Q: What surface of the target does this binder cover?

A: The binder, a nanobody, covers a largely hydrophobic patch of helices and adjoining loops on the death-on-curing protein from Bacillaceae. All structures and binding effects here are computed, and none has been tested experimentally.

Q: Here are the sequences, each numbered sequentially, without an antibody numbering scheme.

Target: MRDEIIYLTTNQVIAINTVQIRLYSPQETIGVKDPALLDTKLNRPKQSAFGQDAYPTIYEKAAALFESIAKNHAFHNANKRTALASLIIFLKINHYRWT

Starting binder: EVQVVESGGGLVQPGGSLRLSCAASGFAAYTIIFAIGWYRQAPGNQHERVAIITNGGDTKYPDSVKGRFTISRDNAKNTGYLQMNSLKSEDTAVYYCATIVFDRGGRVETYWGQGTQVTVSS

Co-folded model of the target and the binder:
Amino acid sequence: MRDEIIYLTTNQVIAINTVQIRLYSPQETIGVKDPALLDTKLNRPKQSAFGQDAYPTIYEKAAALFESIAKNHAFHNANKRTALASLIIFLKINHYRWT
Amino acid sequence: EVQVVESGGGLVQPGGSLRLSCAASGFAAYTIIFAIGWYRQAPGNQHERVAIITNGGDTKYPDSVKGRFTISRDNAKNTGYLQMNSLKSEDTAVYYCATIVFDRGGRVETYWGQGTQVTVSS
């Protein structure tokens, strides 16, 4: 049957970013700098071309997720911290066995 | 001190139903319980996840329980539920609840309960 990967939603990633800023950098601007970019970049791990996933393994999908958040600066602040937390959550949610 | 406590296990006939509960408490302010999962282990078998639900409502089940088990959560009570219908002898196992949280320290943690026994036997 089809691989049942749970992808993080835009709202879930925004919630992670909000907590990071409130706890570590309360003076920094909270929010999404570019909503369309964020939405596009969070879909990147799902991408395929010519009937083939661009990121076929769970680990390649996780790396694409991290890069999309950390490097494309869709948030005003805390992009790297948000990326790391998102990566860890993604891996934990998609691990089928006892960790 | 975080606590995760399962309840609702027991002995049931084949074809019967059980509802497991997972109560989680003791989290610091601003903690997000990102996901609640149910895992099981029978003697001689590997651990197996039988359900997971995210705070966004996404769920997943393995084929072995799909259509028979339903996971749900009550975010206001920090409680997860596993409705198990059409139970079979191969469902006999200890069932464990796990919570995946994003806590105040900016860390992602998993907290496990102690397990509840489910026995399906005539």
């Amino acid at each position: 049957m089809r691989d049942e990967i749970i992808y993080l939603t835009t709202n879930q990633v925004i919630a992670i970013n909000t907590v990071q800023i409130r706890l570590y950098s309360p003076q920094e601007t909270i929010g999404v700098k570019d909503p369309a970019l964020l939405d596009t970049k969070l879909n990147r791990p799902k991408q395929s071309a010519f009937g083939q996933d661009a990121y076929p393994t769970i680990y390649e999908k996780a790396a694409a997720l991290f890069e999309s958040i950390a490097k494309n600066h869709a948030f005003h602040n805390a992009n790297k911290r948000t990326a790391l937390a998102s990566l860890i959550i993604f891996l934990k949610i998609n691990h089928y066995r006892w960790t | 001190e975080v606590q995760v406590v399962e309840s609702g296990g027991g002995l049931v006939q084949p074809g019967g139903s059980l509802r497991l509960s997972c109560a989680a408490s003791g989290f610091a302010a601003y903690t997000i319980i990102f996901a609640i999962g149910w895992y099981r282990q029978a003697p001689g078998n590997q651990h197996e996840r039988v359900a997971i639900i995210t705070n966004g409502g996404d769920t997943k089940y393995p084929d072995s329980v799909k259509g028979r088990f339903t996971i749900s959560r009550d975010n206001a009570k920090n409680t997860g539920y596993l409705q198990m219908n059409s139970l079979k002898s191969e469902d006999t196992a200890v069932y464990y609840c796990a919570t995946i949280v994003f806590d105040r320290g900016g860390r992602v943690e998993t907290y496990w309960g102690q397990g509840t026994q489910v026995t399906v036997s005539s």

Each candidate is built on and compared with the template, the best design so far. What does A29L do?

A: It ranks far higher and becomes the template. In CDR1, Ala29 has no stable target contact, and leucine only grazes target Leu23. Elsewhere, binder Thr54 and the Gly106 backbone gain hydrogen bonds to target Gln12 and Gln20, respectively, and binder Phe102 reaches target Ile89, while some other packing is lost. The benefit may be largely indirect.

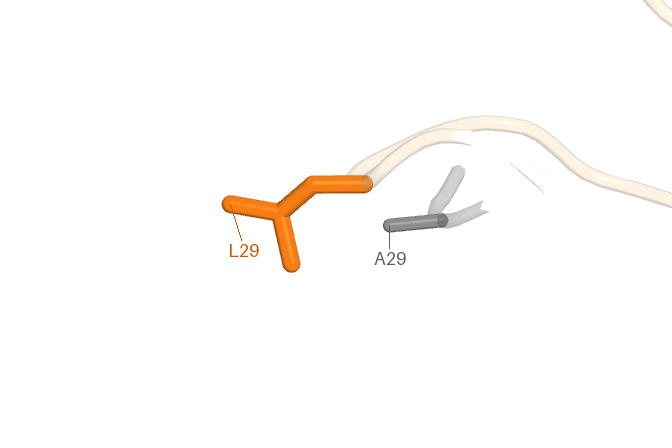
A29L, with the old side chain gray and the new one orange; target residues, blue in close-ups, are too distant to appear here. These views use one predicted model apiece and draw its polar contacts as dashes; the text counts only contacts that most of the models share.

Q: What about G105W with G106F in CDR3?

A: This candidate ranks far lower. The backbones of Gly105 and Gly106 hydrogen-bond to target Arg81 and Gln20, respectively, and both bonds disappear. Trp105 finds no lasting partner, while Phe106 lies against target Gln20, Tyr24 and Arg81. The added packing apparently cannot replace what the flexible glycines provide.

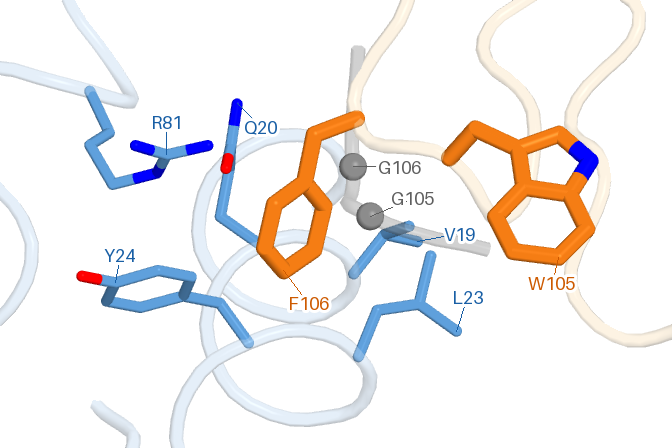
G105W and G106F with target Val19, Gln20, Leu23, Tyr24 and Arg81.

Q: And K60H with T110V?

A: The pair is predicted to be strongly deleterious. In CDR2, Lys60 contacts target Asp3 and Ile6 and hydrogen-bonds to the Glu4 backbone; histidine keeps only Ile6. In CDR3, Val110 still meets target Lys92 but lacks the hydroxyl for threonine's hydrogen bond. Either polar loss could matter.

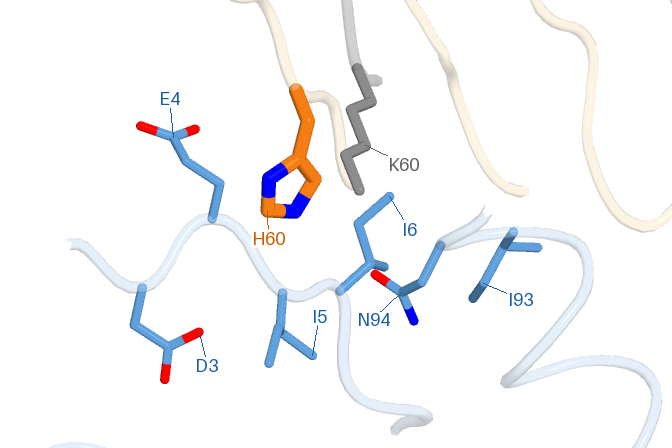
K60H near target Asp3, Glu4, Ile5 and Ile6.

Q: How do Y30G and D58S fare together?

A: They rank far lower. Tyr30 in CDR1 rests against target Arg22, whereas glycine merely brushes target Val19. In CDR2, Asp58 packs against target Ile6, which serine hardly reaches. Both substitutions remove contact surface, a plausible cause.

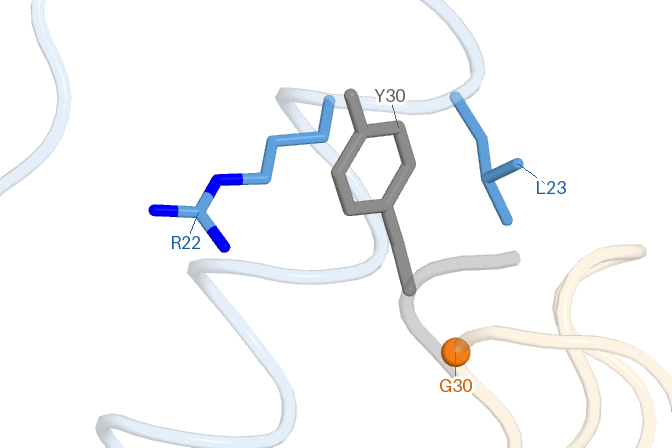
Y30G with target Arg22 and Leu23.

Q: What happens with T99W and V108L in CDR3?

A: The candidate ranks far below the template. Thr99 has no persistent target contact, while Val108 nestles among target Ala85, Ile88, Ile89 and Lys92. The larger side chains might crowd the loop or interface, but the complex cannot be modeled reliably, so their contacts are unknown.

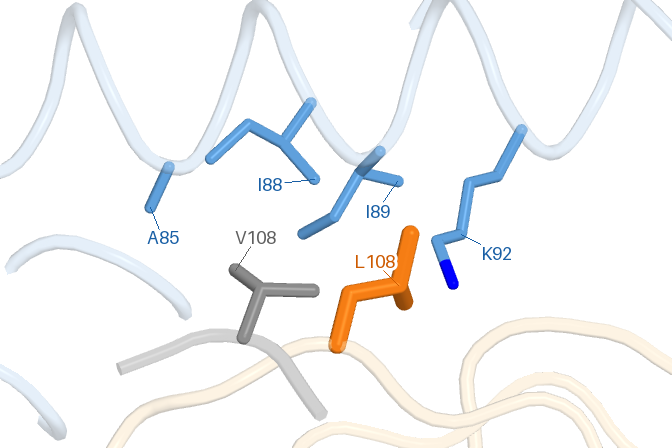
V108L with target Ala85, Ile88, Ile89 and Lys92.

Q: What does Y30R do?

A: It is predicted to be strongly deleterious. The tyrosine's packing against target Arg22 gives way to no stable contact, perhaps because two positive charges repel. Binder Asn55 and Lys60 also lose their hydrogen bonds to target Gln12 and Glu4.

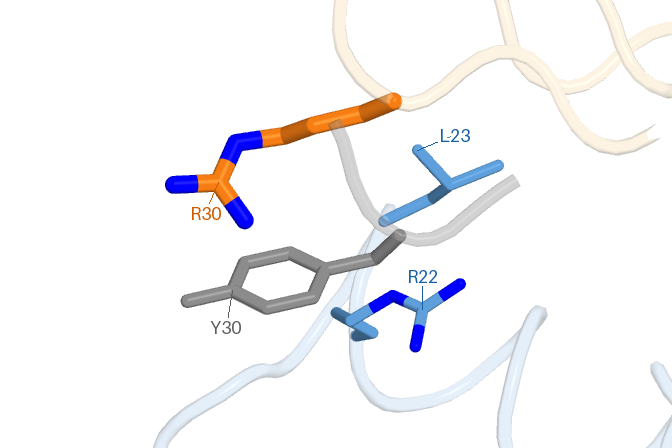
Y30R with target Arg22 and Leu23.

Q: And F102E in CDR3?

A: It ranks lower. Phe102 sits on target Ile16, Val19 and Ile89. Glutamate keeps the first two and hydrogen-bonds to target Gln20, but misses Ile89. A charged group probably suits this greasy patch less well than a phenyl ring.

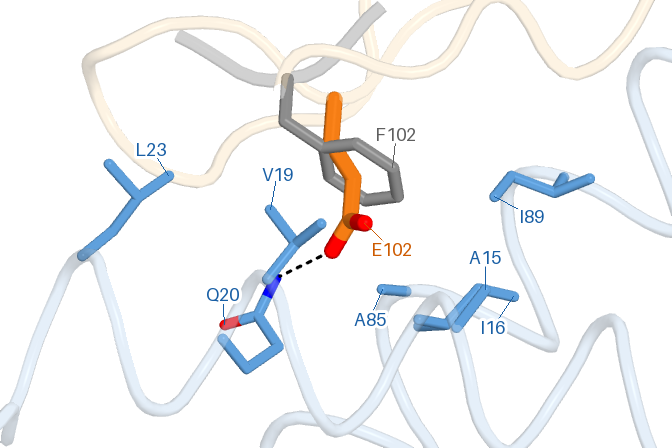
F102E near target Ile16, Val19, Gln20 and Ile89.

Q: How about F102Y?

A: Tyrosine ranks far below the template. It retains target Ile16 and Val19, adds Gln20 and Ala85, and hydrogen-bonds to Gln20, yet it too loses Ile89. Binder Thr54 also loses its bond to target Gln12. Accommodating the hydroxyl may draw the ring out of position.

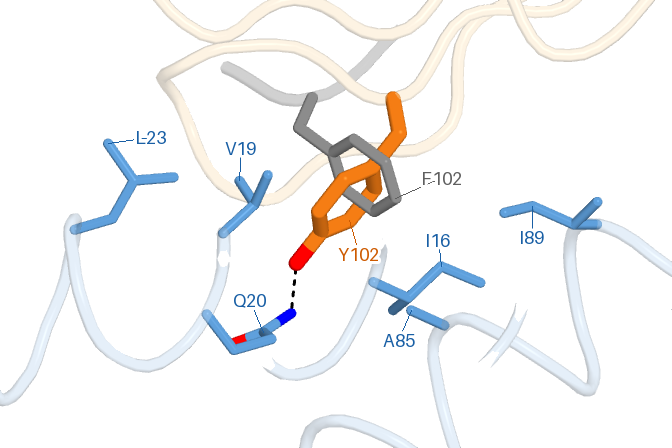
F102Y near target Ile16, Val19, Gln20, Ala85 and Ile89.

Q: What comes of F34L with K60R?

A: Together they are predicted to be strongly deleterious. Phe34 in CDR1 spans target Leu8, Gln12, Ile16 and Ile89; the smaller leucine reaches only Ile89. Arg60 trades lysine's contact with target Asp3 for a salt bridge to Glu4, and its backbone partner shifts from Glu4 to Ile5. Lost aromatic packing is a likely cost, though neither substitution is isolated.

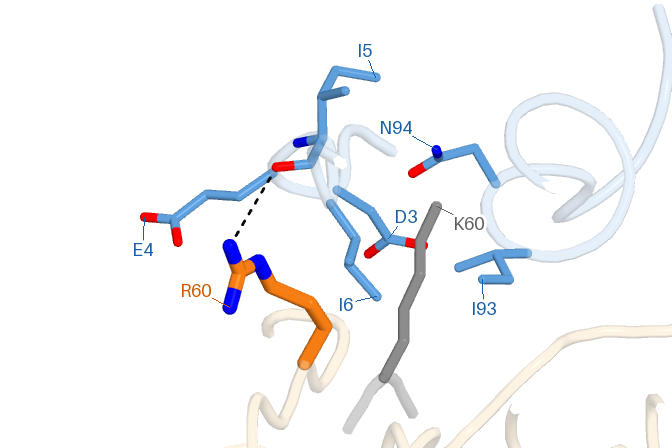
K60R near target Asp3, Glu4, Ile5 and Ile6.

Q: And G37N with N55E?

A: That candidate ranks far lower. In CDR2, Asn55 hydrogen-bonds to target Gln12, which the longer, charged glutamate only skims. CDR1 position 37 makes no stable target contact either way. The lost bond may matter, as may strain within the binder from replacing glycine.

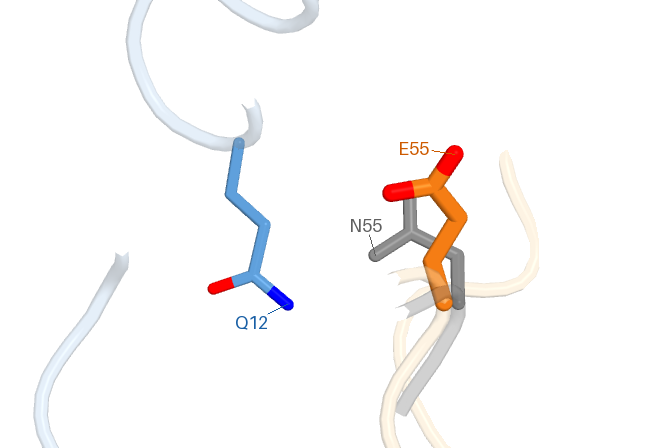
N55E with target Gln12.

Q: What does Y30G do alone?

A: It ranks far lower, even without D58S. Glycine gives up the contact with target Arg22, while binder Ile32 leaves target Val19 and binder Thr54 loses its bond to target Gln12. The tyrosine ring may help seat CDR1.

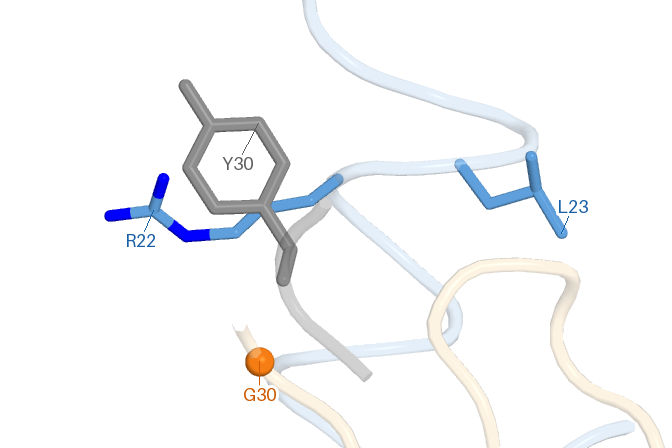
Y30G alone, with target Arg22 and Leu23.

Q: How about T54V with G105M?

A: This pair is predicted to be deleterious. In CDR2, Val54 exchanges threonine's hydrogen bond to target Gln12 for packing against target Ile6 and Ile93. Met105 loses the backbone bond to target Arg81 and just grazes Tyr24. Nonpolar contact seems a poor trade at one or both sites.

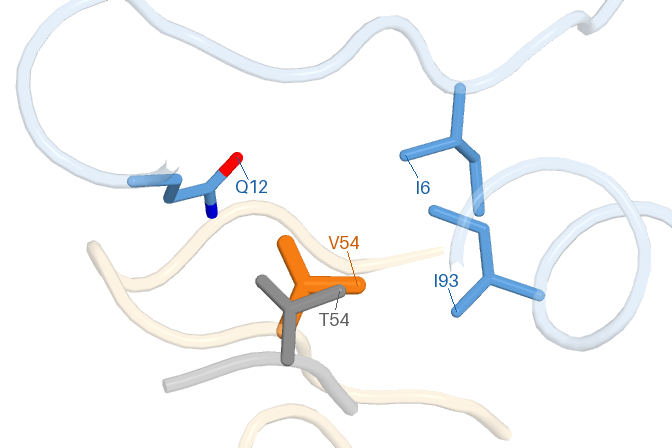
T54V with target Ile6, Gln12 and Ile93.

Q: What about G56T with T99W?

A: They rank far lower. In CDR2, Gly56 lightly touches target Gln12, and threonine adds only a glancing contact with target Thr9. Trp99, like Thr99, has no steady partner on the target. Elsewhere, packing against target Arg22 and hydrogen bonds from binder Thr54 and Gly106 vanish, suggesting that added bulk displaces the loops.

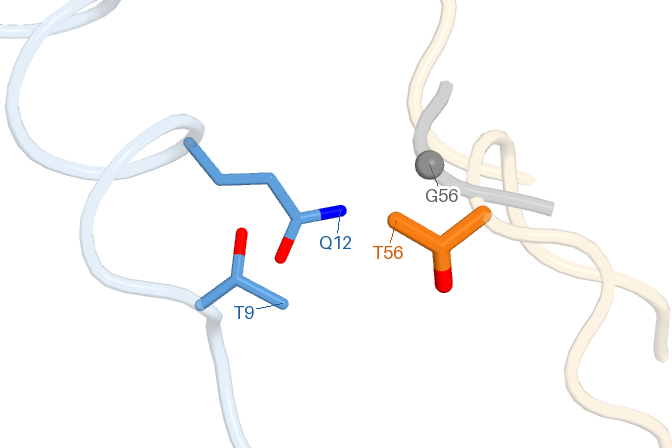
G56T with target Thr9 and Gln12.

Q: And I52L with F102R?

A: The combination is predicted to be strongly deleterious. In the template, Ile52 of CDR2 contacts target Ile93, and Phe102 covers target Ile16, Val19 and Ile89. No trustworthy arrangement emerges for this candidate. Charge on that patch may be unfavorable, but the leucine could also contribute.

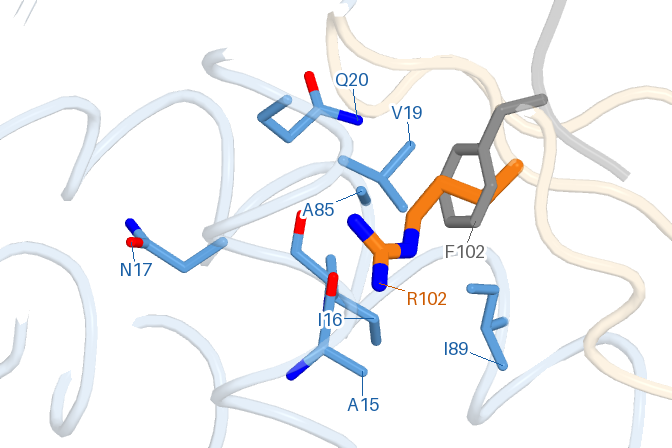
F102R laid onto the template's pose, near target Ile16, Val19, Gln20 and Ile89.

Q: What does A35G do in CDR1?

A: It ranks far lower. Alanine's faint contact with target Ile93 disappears, and binder Phe34, Thr54 and Phe102 lose their links to target Leu8, Gln12 and Ile89, respectively. Glycine may loosen the backbone that positions neighboring Phe34.

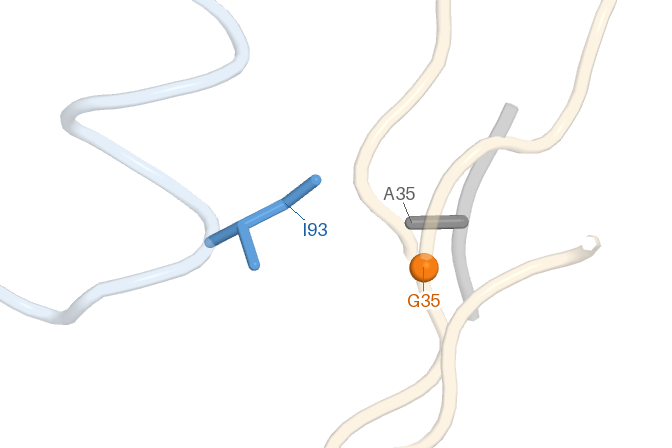
A35G with target Ile93.

Q: How do T31S and V101G fare?

A: They rank higher, and this candidate becomes the template. Position 31 in CDR1 only brushes target Leu23 before and after, and position 101 in CDR3 has no stable target contact in either form. The contacts do not explain the gain, and neither substitution can be credited alone.

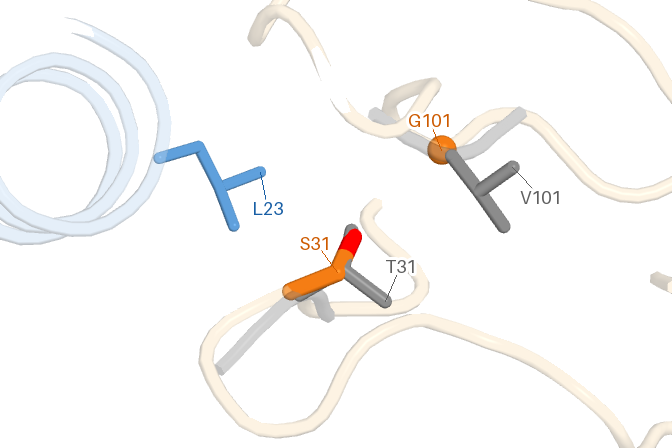
T31S and V101G with target Leu23.

Q: Which design is best overall?

A: The one carrying A29L, T31S and V101G. It ranks far higher than the start, with moderate confidence in its predicted interface.

Final binder: EVQVVESGGGLVQPGGSLRLSCAASGFALYSIIFAIGWYRQAPGNQHERVAIITNGGDTKYPDSVKGRFTISRDNAKNTGYLQMNSLKSEDTAVYYCATIGFDRGGRVETYWGQGTQVTVSS

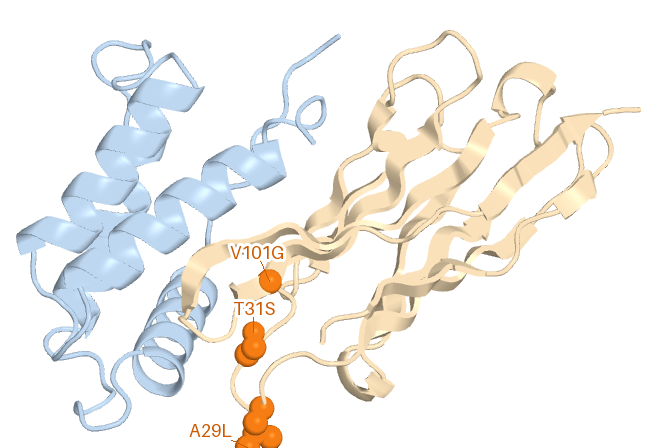
The final complex, with the target pale blue, the binder pale orange, and A29L, T31S and V101G as orange spheres.

Q: What does this target want from a binder?

A: The predictions favor a hydrophobic center, with binder Phe34, Phe102 and the compact Val108 gathered around target Ile89, and binder Ile52 against target Ile93. Around it, they favor binder Tyr30 against target Arg22 and a set of polar links: binder Thr54 and Asn55 to target Gln12, Lys60 to target Asp3 and Glu4, Thr110 to target Lys92, and the Gly106 backbone to target Gln20. Several of these preferences rest only on paired substitutions.

At positions with little direct contact, they favor binder Leu29, Ala35, and Ser31 together with Gly101. They argue against polar or charged groups at binder position 102, glycine or arginine at 30, bulky residues across 105 and 106, and trading the surrounding hydrogen bonds for extra nonpolar packing.